# Mutating a nanobody against a SAV-6107-like HEPN domain

The target was a SAV-6107-like HEPN domain-containing protein from Parenemella sanctibonifatiensis, possibly represented here by a single domain. Its site was a largely helical surface on which charged and hydrophobic side chains lay close together. The binder was a 115-residue nanobody.

Target sequence: MMANSDPEARHRIDGLLWEADQVRSVAQRHLRAYAAAVAVGDLVLTARLPGHRPGAIPLSRIWRVLCRVAPEYAEWGLFFDSLTGRHREVLDGAQPSSREADDLLRDATSFRDRVVARLHHPAYRGRQLSEQRRRLASLGW

Starting nanobody: QVQLQESGGGLVQPGGSLRLSCAASGSSISDYRMGWYRQPPGKQREWVATIFTDGDIIYADSVKGRFAISRDNAKNTVYLQMNDLKPEDTAVYYCNAFRGRRTSWGQGTQVTVSS

A model of the two together, with the target as the first chain:
Amino acid sequence: MMANSDPEARHRIDGLLWEADQVRSVAQRHLRAYAAAVAVGDLVLTARLPGHRPGAIPLSRIWRVLCRVAPEYAEWGLFFDSLTGRHREVLDGAQPSSREADDLLRDATSFRDRVVARLHHPAYRGRQLSEQRRRLASLGW
Amino acid sequence: QVQLQESGGGLVQPGGSLRLSCAASGSSISDYRMGWYRQPPGKQREWVATIFTDGDIIYADSVKGRFAISRDNAKNTVYLQMNDLKPEDTAVYYCNAFRGRRTSWGQGTQVTVSS
């Protein structure tokens, strides 16, 4: 049983994704999309690590921890881990392209959808893993 | 772009060992995140192990303690040492390399574990 899927956490994730879709700034879209992905990762970690609090694990480690404790999400974790350096560059003023930011928003949204579906219905794991692999394959994974 | 070729697969009895190799060409692997994946018969490809550019290593739970990934930058090669093999380890094993949001895949090597 998931340790409270916290409607507050879900609303926060949805809000970040909505804001990323609405902002004019491409950099802000990228930053908010990545933050949404992190919040989704934190939701999974809350379910798997008793006592975990959002933000307790630094960005440099969160995705590798996710892979270890929730291996069904390892391909998502490896993907977002690869973007941690880029996220820092954008925080420091790098300008992503519109395609880059839009792709990240789509990817964060897909990750949110995957996690939410699985937390409610673990019995559908096999089908959801197949869909996850197809989506990651389209990203070159 | 790096090109990858796996080798070392074969037929082995349960409890046995194999060492897979992934030879890279076209680029040095030292700056790549390298990984192993496998596709069991009739199933989707699944992640096995990753070695990161900083030397950190992670494994799927199903292989932890039995498999070891390593790299030899001088030989431009990544290895997967597989010990205590089980029938469920039967699969085509793929190496991959990741750098700059791009992934390169090898063509795969067959591992069959059967009595």

Residues are numbered sequentially along each chain, without an antibody numbering scheme. No experiment supports the structures or binding outcomes described here; all are computed predictions. Each trial mutated the best design so far, called the template.

## Trial 1. I58V

I58, in the binder's CDR2, rested against target C67 and R68. The predicted effect of I58V was to strengthen binding, and the variant became the template.

Valine, shorter by one carbon, kept both contacts. Elsewhere, binder R33 gained a salt bridge to target D81, while framework contacts with target E75, R133 and W141 disappeared. The local contacts did not explain the gain.

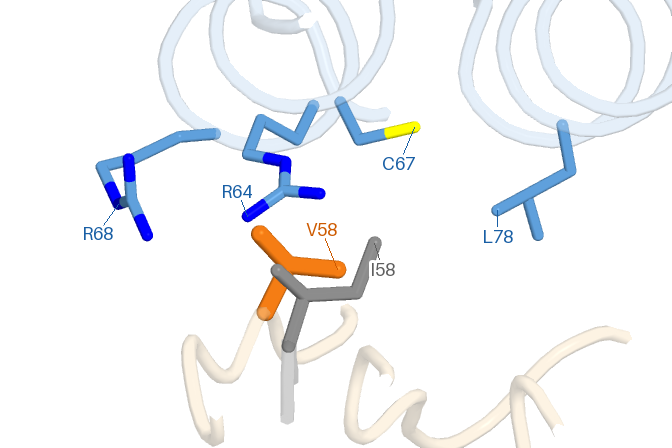
I58V beside target R64, C67, R68 and L78, with the old side chain gray, the new one orange and target residues blue. Only one of the repeated predictions is pictured each time, with dashes for its possible hydrogen bonds; only those that persist from model to model count as bonds in the text.

## Trial 2. D54N, V58A and R101Y

In CDR2, D54 formed a salt bridge with target R64, and V58 touched target C67 and R68. In CDR3, R101 paired with target E100 but also lay against the like-charged target R86. With D54N, V58A and R101Y in place, predicted binding fell sharply, and the template was kept.

The variant could not be placed reliably on the target. Two charges and some hydrophobic surface had been removed together, so no single mutation could be blamed.

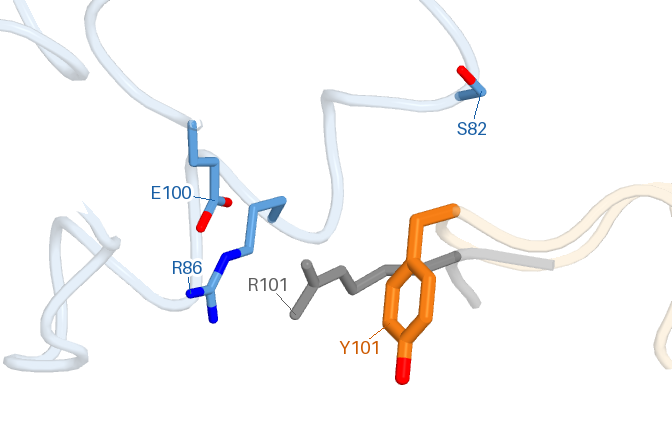
R101Y laid onto the earlier pose, near target S82, R86 and E100.

## Trial 3. D54S

D54S altered only the binder aspartate paired with target R64. The prediction was far worse binding, and the mutation was discarded.

No dependable binding arrangement emerged. Serine can form hydrogen bonds but is shorter and uncharged, which suggested that pairing a carboxylate with this arginine helped anchor CDR2.

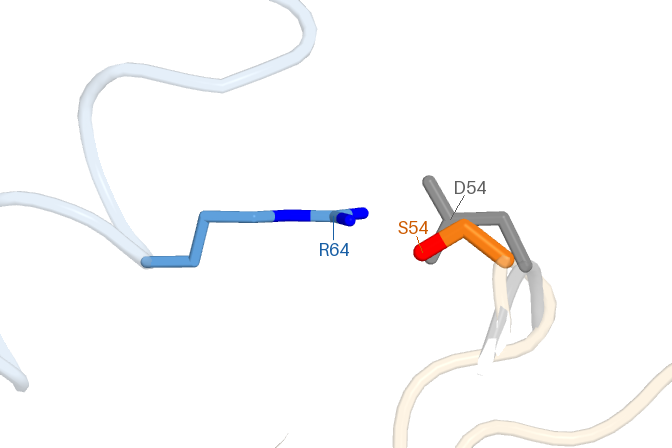
D54S laid onto the earlier pose, opposite target R64.

## Trial 4. D54Y, V58Q and G100V

This trial replaced the binder's D54, partner of target R64; V58, which touched target C67 and R68; and CDR3's G100, which grazed target S82. The computed outcome of D54Y, V58Q and G100V was a large loss of target engagement, leaving the template unchanged.

The complex was again too uncertain to interpret. Removing the charge at position 54 may have sufficed, so little could be inferred about the other mutations.

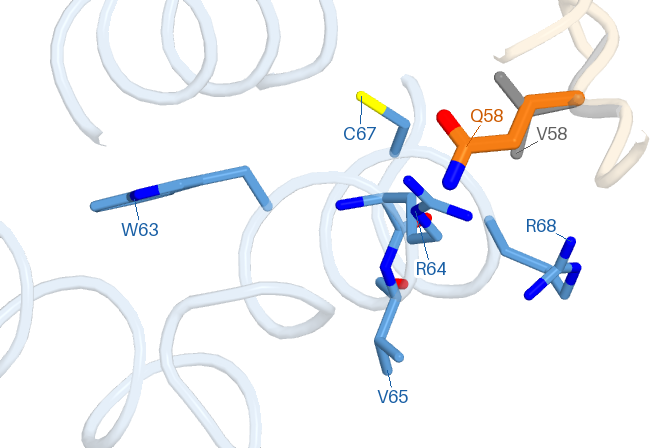
V58Q laid onto the earlier pose, among target W63, R64, V65, C67 and R68.

## Trial 5. F52L

The ring of F52, in CDR2, lay against target R64 and L78. Of the template and the F52L variant, the template was by far the better predicted binder, and it was retained.

The variant found no convincing position. Leucine preserved hydrophobicity but lacked the broad aromatic face that can cover both an arginine and an aliphatic neighbour, so shape probably mattered.

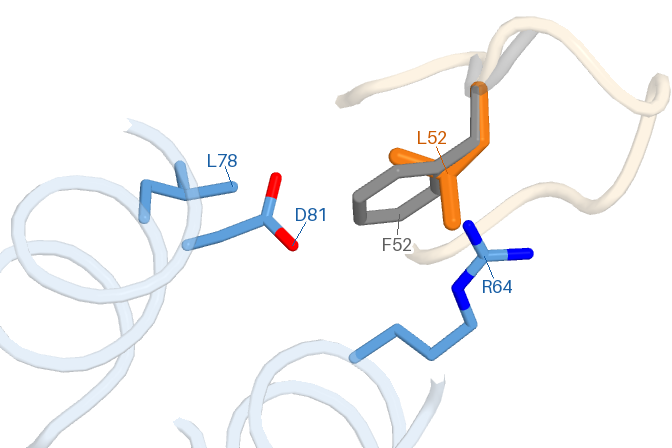
F52L laid onto the earlier pose, beside target R64, L78 and D81.

## Trial 6. R33K, T50S and F98W

In CDR1, R33 touched target L78, hydrogen-bonded to its backbone and paired with target D81. T50 in CDR2 also touched target L78, while F98 in CDR3 met target S82. With R33K, T50S and F98W, modelled affinity appeared lower than the template's, and the variant was set aside.

The binder shifted. Its K33 reproduced the arginine's interactions, S50 only brushed target L78, and W98 reached target L78 and F79. Binder contacts appeared elsewhere, including a G100 backbone hydrogen bond to target S82, while others, including D61 against target P71, vanished. Losing threonine's methyl group or accommodating tryptophan might have been costly, but neither was isolated.

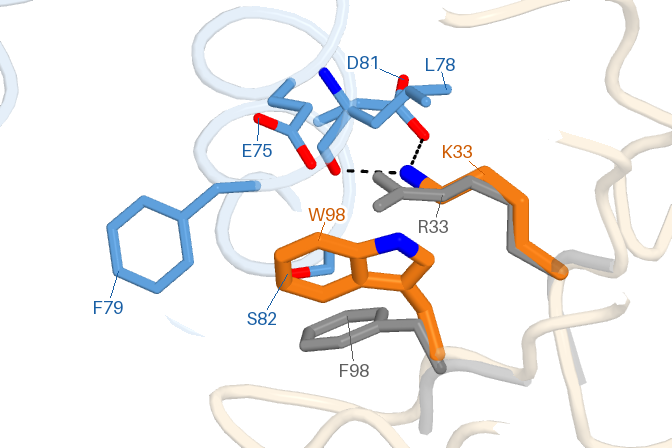
R33K and F98W near target E75, L78, F79, D81 and S82, with the old binder laid onto the new pose.

## Trial 7. R33H and F98I

Binder R33 still engaged target L78 and D81, and binder F98 still met target S82. Together, R33H and F98I strengthened predicted binding, and both were carried forward.

In a shifted pose, H33 hydrogen-bonded to target D81 and touched S82, while I98 settled against target L78. Binder Y37, W47 and F52 gained contacts with target E75, C67 and D81, respectively. Binder W47 left target E75 and L78, and the I57 backbone lost its hydrogen bond to target R68. The smaller side chains may have allowed a better fit, although the credit could not be divided.

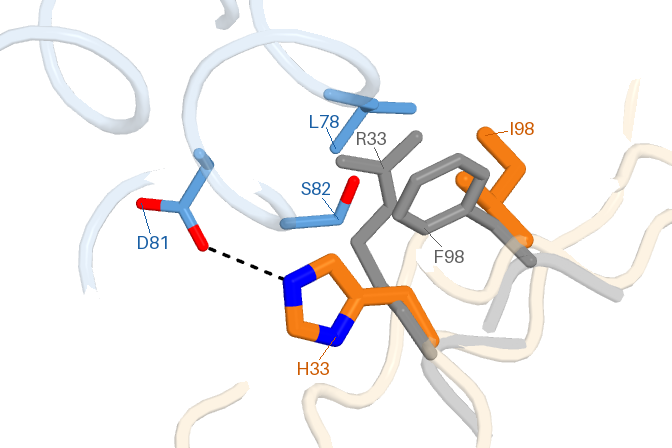
R33H and F98I near target L78, D81 and S82, with the old binder laid onto the new pose.

## Trial 8. D56E, V58I and R99Y

In CDR2, D56 formed salt bridges with target R61 and R64, and V58 now touched only target R68. R99, in CDR3, had no persistent partner. With D56E, V58I and R99Y in place, predicted binding rose, giving a new template.

E56 preserved both salt bridges, I58 reached target C67 as well as R68, and Y99 lay against target S82. Binder I98 also gained target F79. Broader packing around conserved charge pairs plausibly explained the improvement. Because it reversed the first mutation alongside two others, the trial did not establish isoleucine as better than valine.

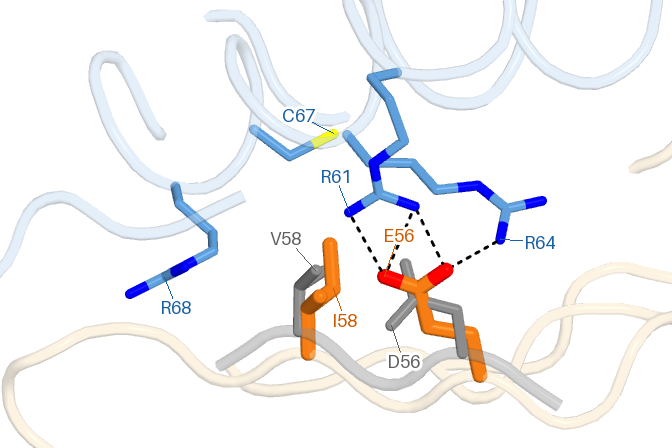
D56E and V58I beside target R61, R64, C67 and R68.

## Trial 9. R101F

Binder R101 now formed salt bridges with target D103 and D107. The computed verdict on R101F was worse binding, so arginine stayed.

Phenylalanine touched target F79, L83, E100, D103 and L104, but could not pair with the aspartates. Binder I98 also lost target F79, and binder Y99 lost target S82. Wider contact apparently did not compensate for complementary charge at this acidic patch.

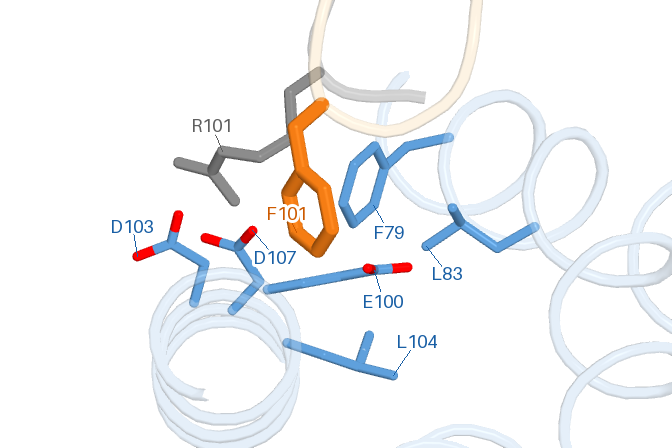
R101F among target F79, L83, E100, D103, L104 and D107.

## Trial 10. I58Y

Binder I58 lay against target C67 and R68. The predicted outcome of I58Y was a loss of engagement, and it was not adopted.

Tyrosine hydrogen-bonded to target R61 and touched R64 and R68, but gave up C67. A compact, branched hydrophobic residue seemed better suited to this spot than a long ring with a polar tip.

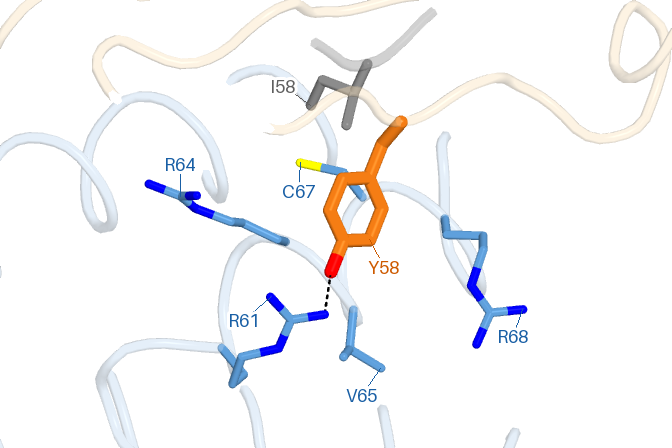
I58Y beside target R61, R64, V65, C67 and R68.

## Trial 11. R101T

R101T replaced the binder arginine that bridged target D103 and D107. Between template and variant, the better predicted binder was the template, which remained in use.

Threonine touched only target F79, and the binder's I98 and Y99 again lost target F79 and S82. Since a large hydrophobic residue and a small polar one had both fared worse, the missing salt bridges were the likeliest common cause.

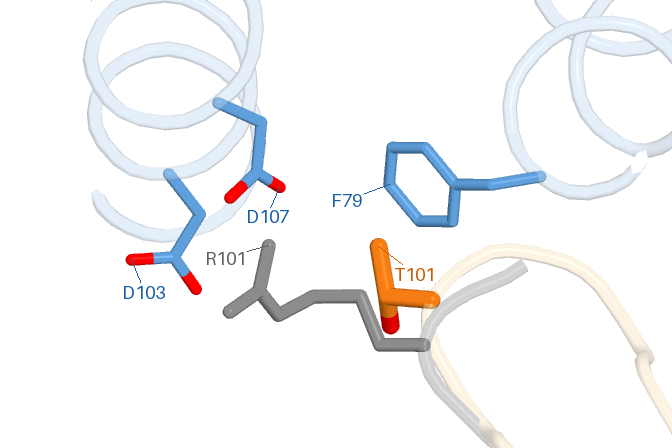
R101T near target F79, D103 and D107.

## Trial 12. Y59W

Y59, in CDR2, made only glancing contact with target R68. The Y59W variant's computed affinity seemed lower than the template's, and tyrosine was kept.

Tryptophan remained just as peripheral, yet binder I98 and Y99 lost target F79 and S82. Nothing local explained this, and it showed that those CDR3 losses were not specific to mutations at position 101.

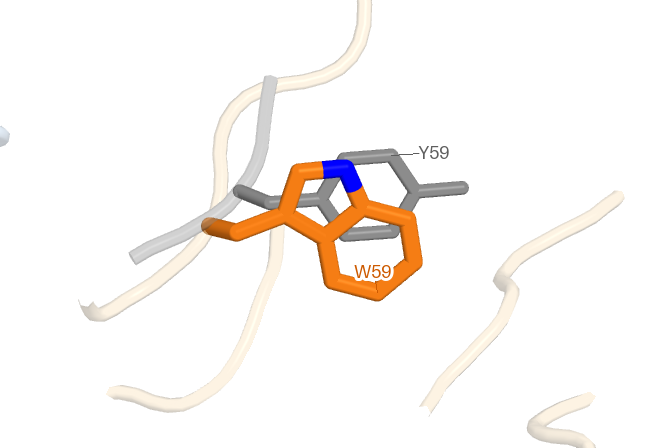
Y59W, with no target residue close enough to be drawn.

## Trial 13. F52N

Binder F52 now contacted target R64, L78 and D81. The modelled effect of F52N was to weaken binding greatly, and the template stood.

No trustworthy complex was obtained. A small polar amide presumably could not replace the ring's packing surface, consistent with the leucine result.

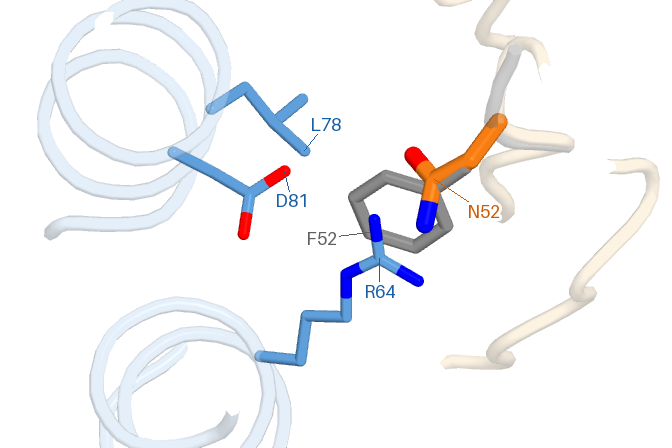
F52N laid onto the earlier pose, beside target R64, L78 and D81.

## Trial 14. F52D and Y99N

Binder F52 spanned target R64, L78 and D81, while binder Y99 rested on target S82. With F52D and Y99N in place, predicted binding dropped steeply, and neither was retained.

The binder's placement was unresolved. Aspartate might have paired with target R64, but it removed the ring and brought negative charge near target D81. The contribution of Y99N could not be separated.

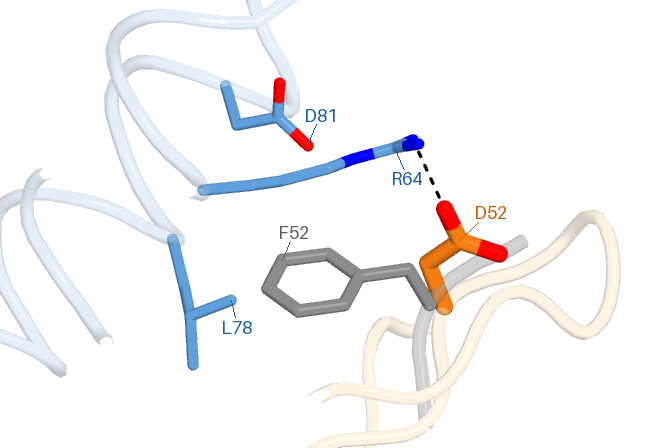
F52D near target R64, L78 and D81.

## Trial 15. I98Y

Binder I98 sat against the hydrophobic target pair L78 and F79. The prediction for I98Y was much worse binding, so isoleucine remained.

Tyrosine kept target L78 and hydrogen-bonded to target E75, but lost F79. The ring probably fitted less well, in keeping with the less favorable earlier designs carrying phenylalanine or tryptophan here, although those differed elsewhere too.

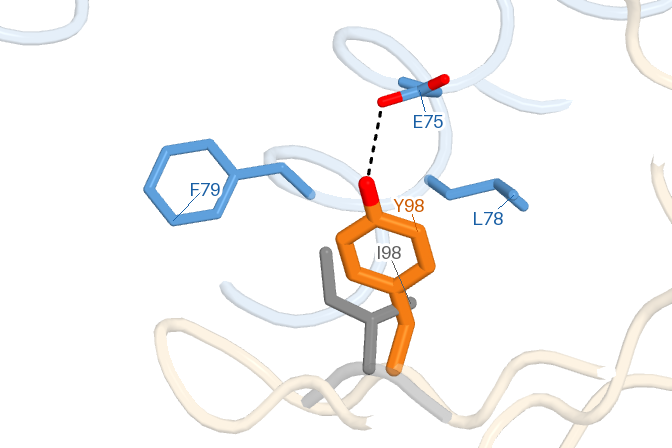
I98Y beside target E75, L78 and F79.

## Trial 16. F52L, I98P and G100S

Binder F52 touched target R64, L78 and D81, binder I98 touched target L78 and F79, and the binder's G100 backbone hydrogen-bonded to target S82. The predicted outcome of F52L, I98P and G100S was a severe loss of engagement, and the template was kept.

L52 retained only target R64, P98 merely skimmed target E75, and S100 had no stable contact. Binder I58 and Y99 also lost target R68 and S82. F52L alone had been damaging on an earlier template; proline and the loss of glycine may additionally have distorted CDR3.

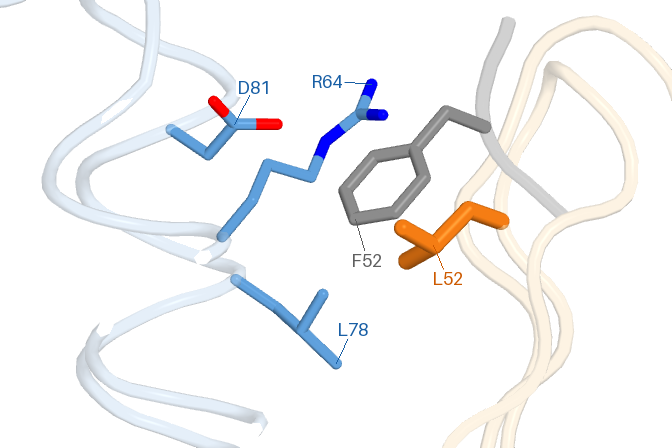
F52L beside target R64, L78 and D81.

## The resulting design

The best design was that of trial 8, which differed from the start by R33H, D56E, F98I and R99Y. It was predicted to bind far better than the starting nanobody, with a confidently modelled interface.

Final nanobody: QVQLQESGGGLVQPGGSLRLSCAASGSSISDYHMGWYRQPPGKQREWVATIFTDGEIIYADSVKGRFAISRDNAKNTVYLQMNDLKPEDTAVYYCNAIYGRRTSWGQGTQVTVSS

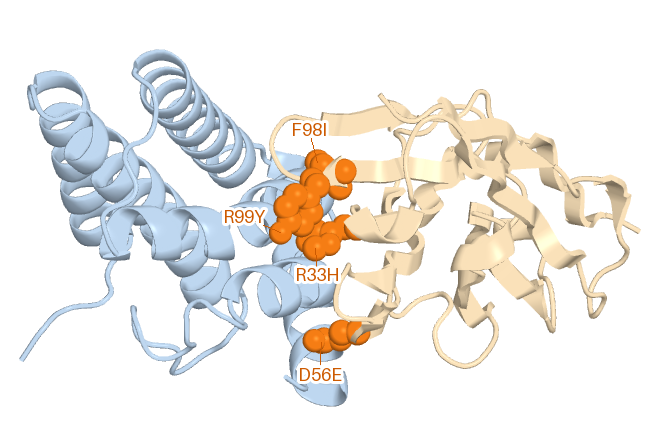
The whole final complex, with the target pale blue, the binder pale orange and side chains differing from the start as orange spheres.

## What the target asks of a binder

The predictions favored a hydrophobic center flanked by complementary charges. At the center, target L78 suited an aromatic F52 and a branched aliphatic I98 on the binder, the latter also reaching target F79. On one flank, acidic binder residues at 54 and 56 met target R64, with 56 also reaching R61, and valine or isoleucine at 58 lay against target C67 and R68. On the other, binder R101 paired with target D103 and D107.

Binder H33, Y99 and G100 engaged target D81 and S82, while framework residues Y37, R45, W47 and W105 covered the region around target A74 and E75, although none was tested alone.

The predictions argued against neutralizing binder positions 54 or 101, removing the ring at 52, placing tyrosine at 58 or 98, or introducing tryptophan at 59. New hydrogen bonds or wider contact were not favored when they came at the expense of an existing salt bridge or hydrophobic fit.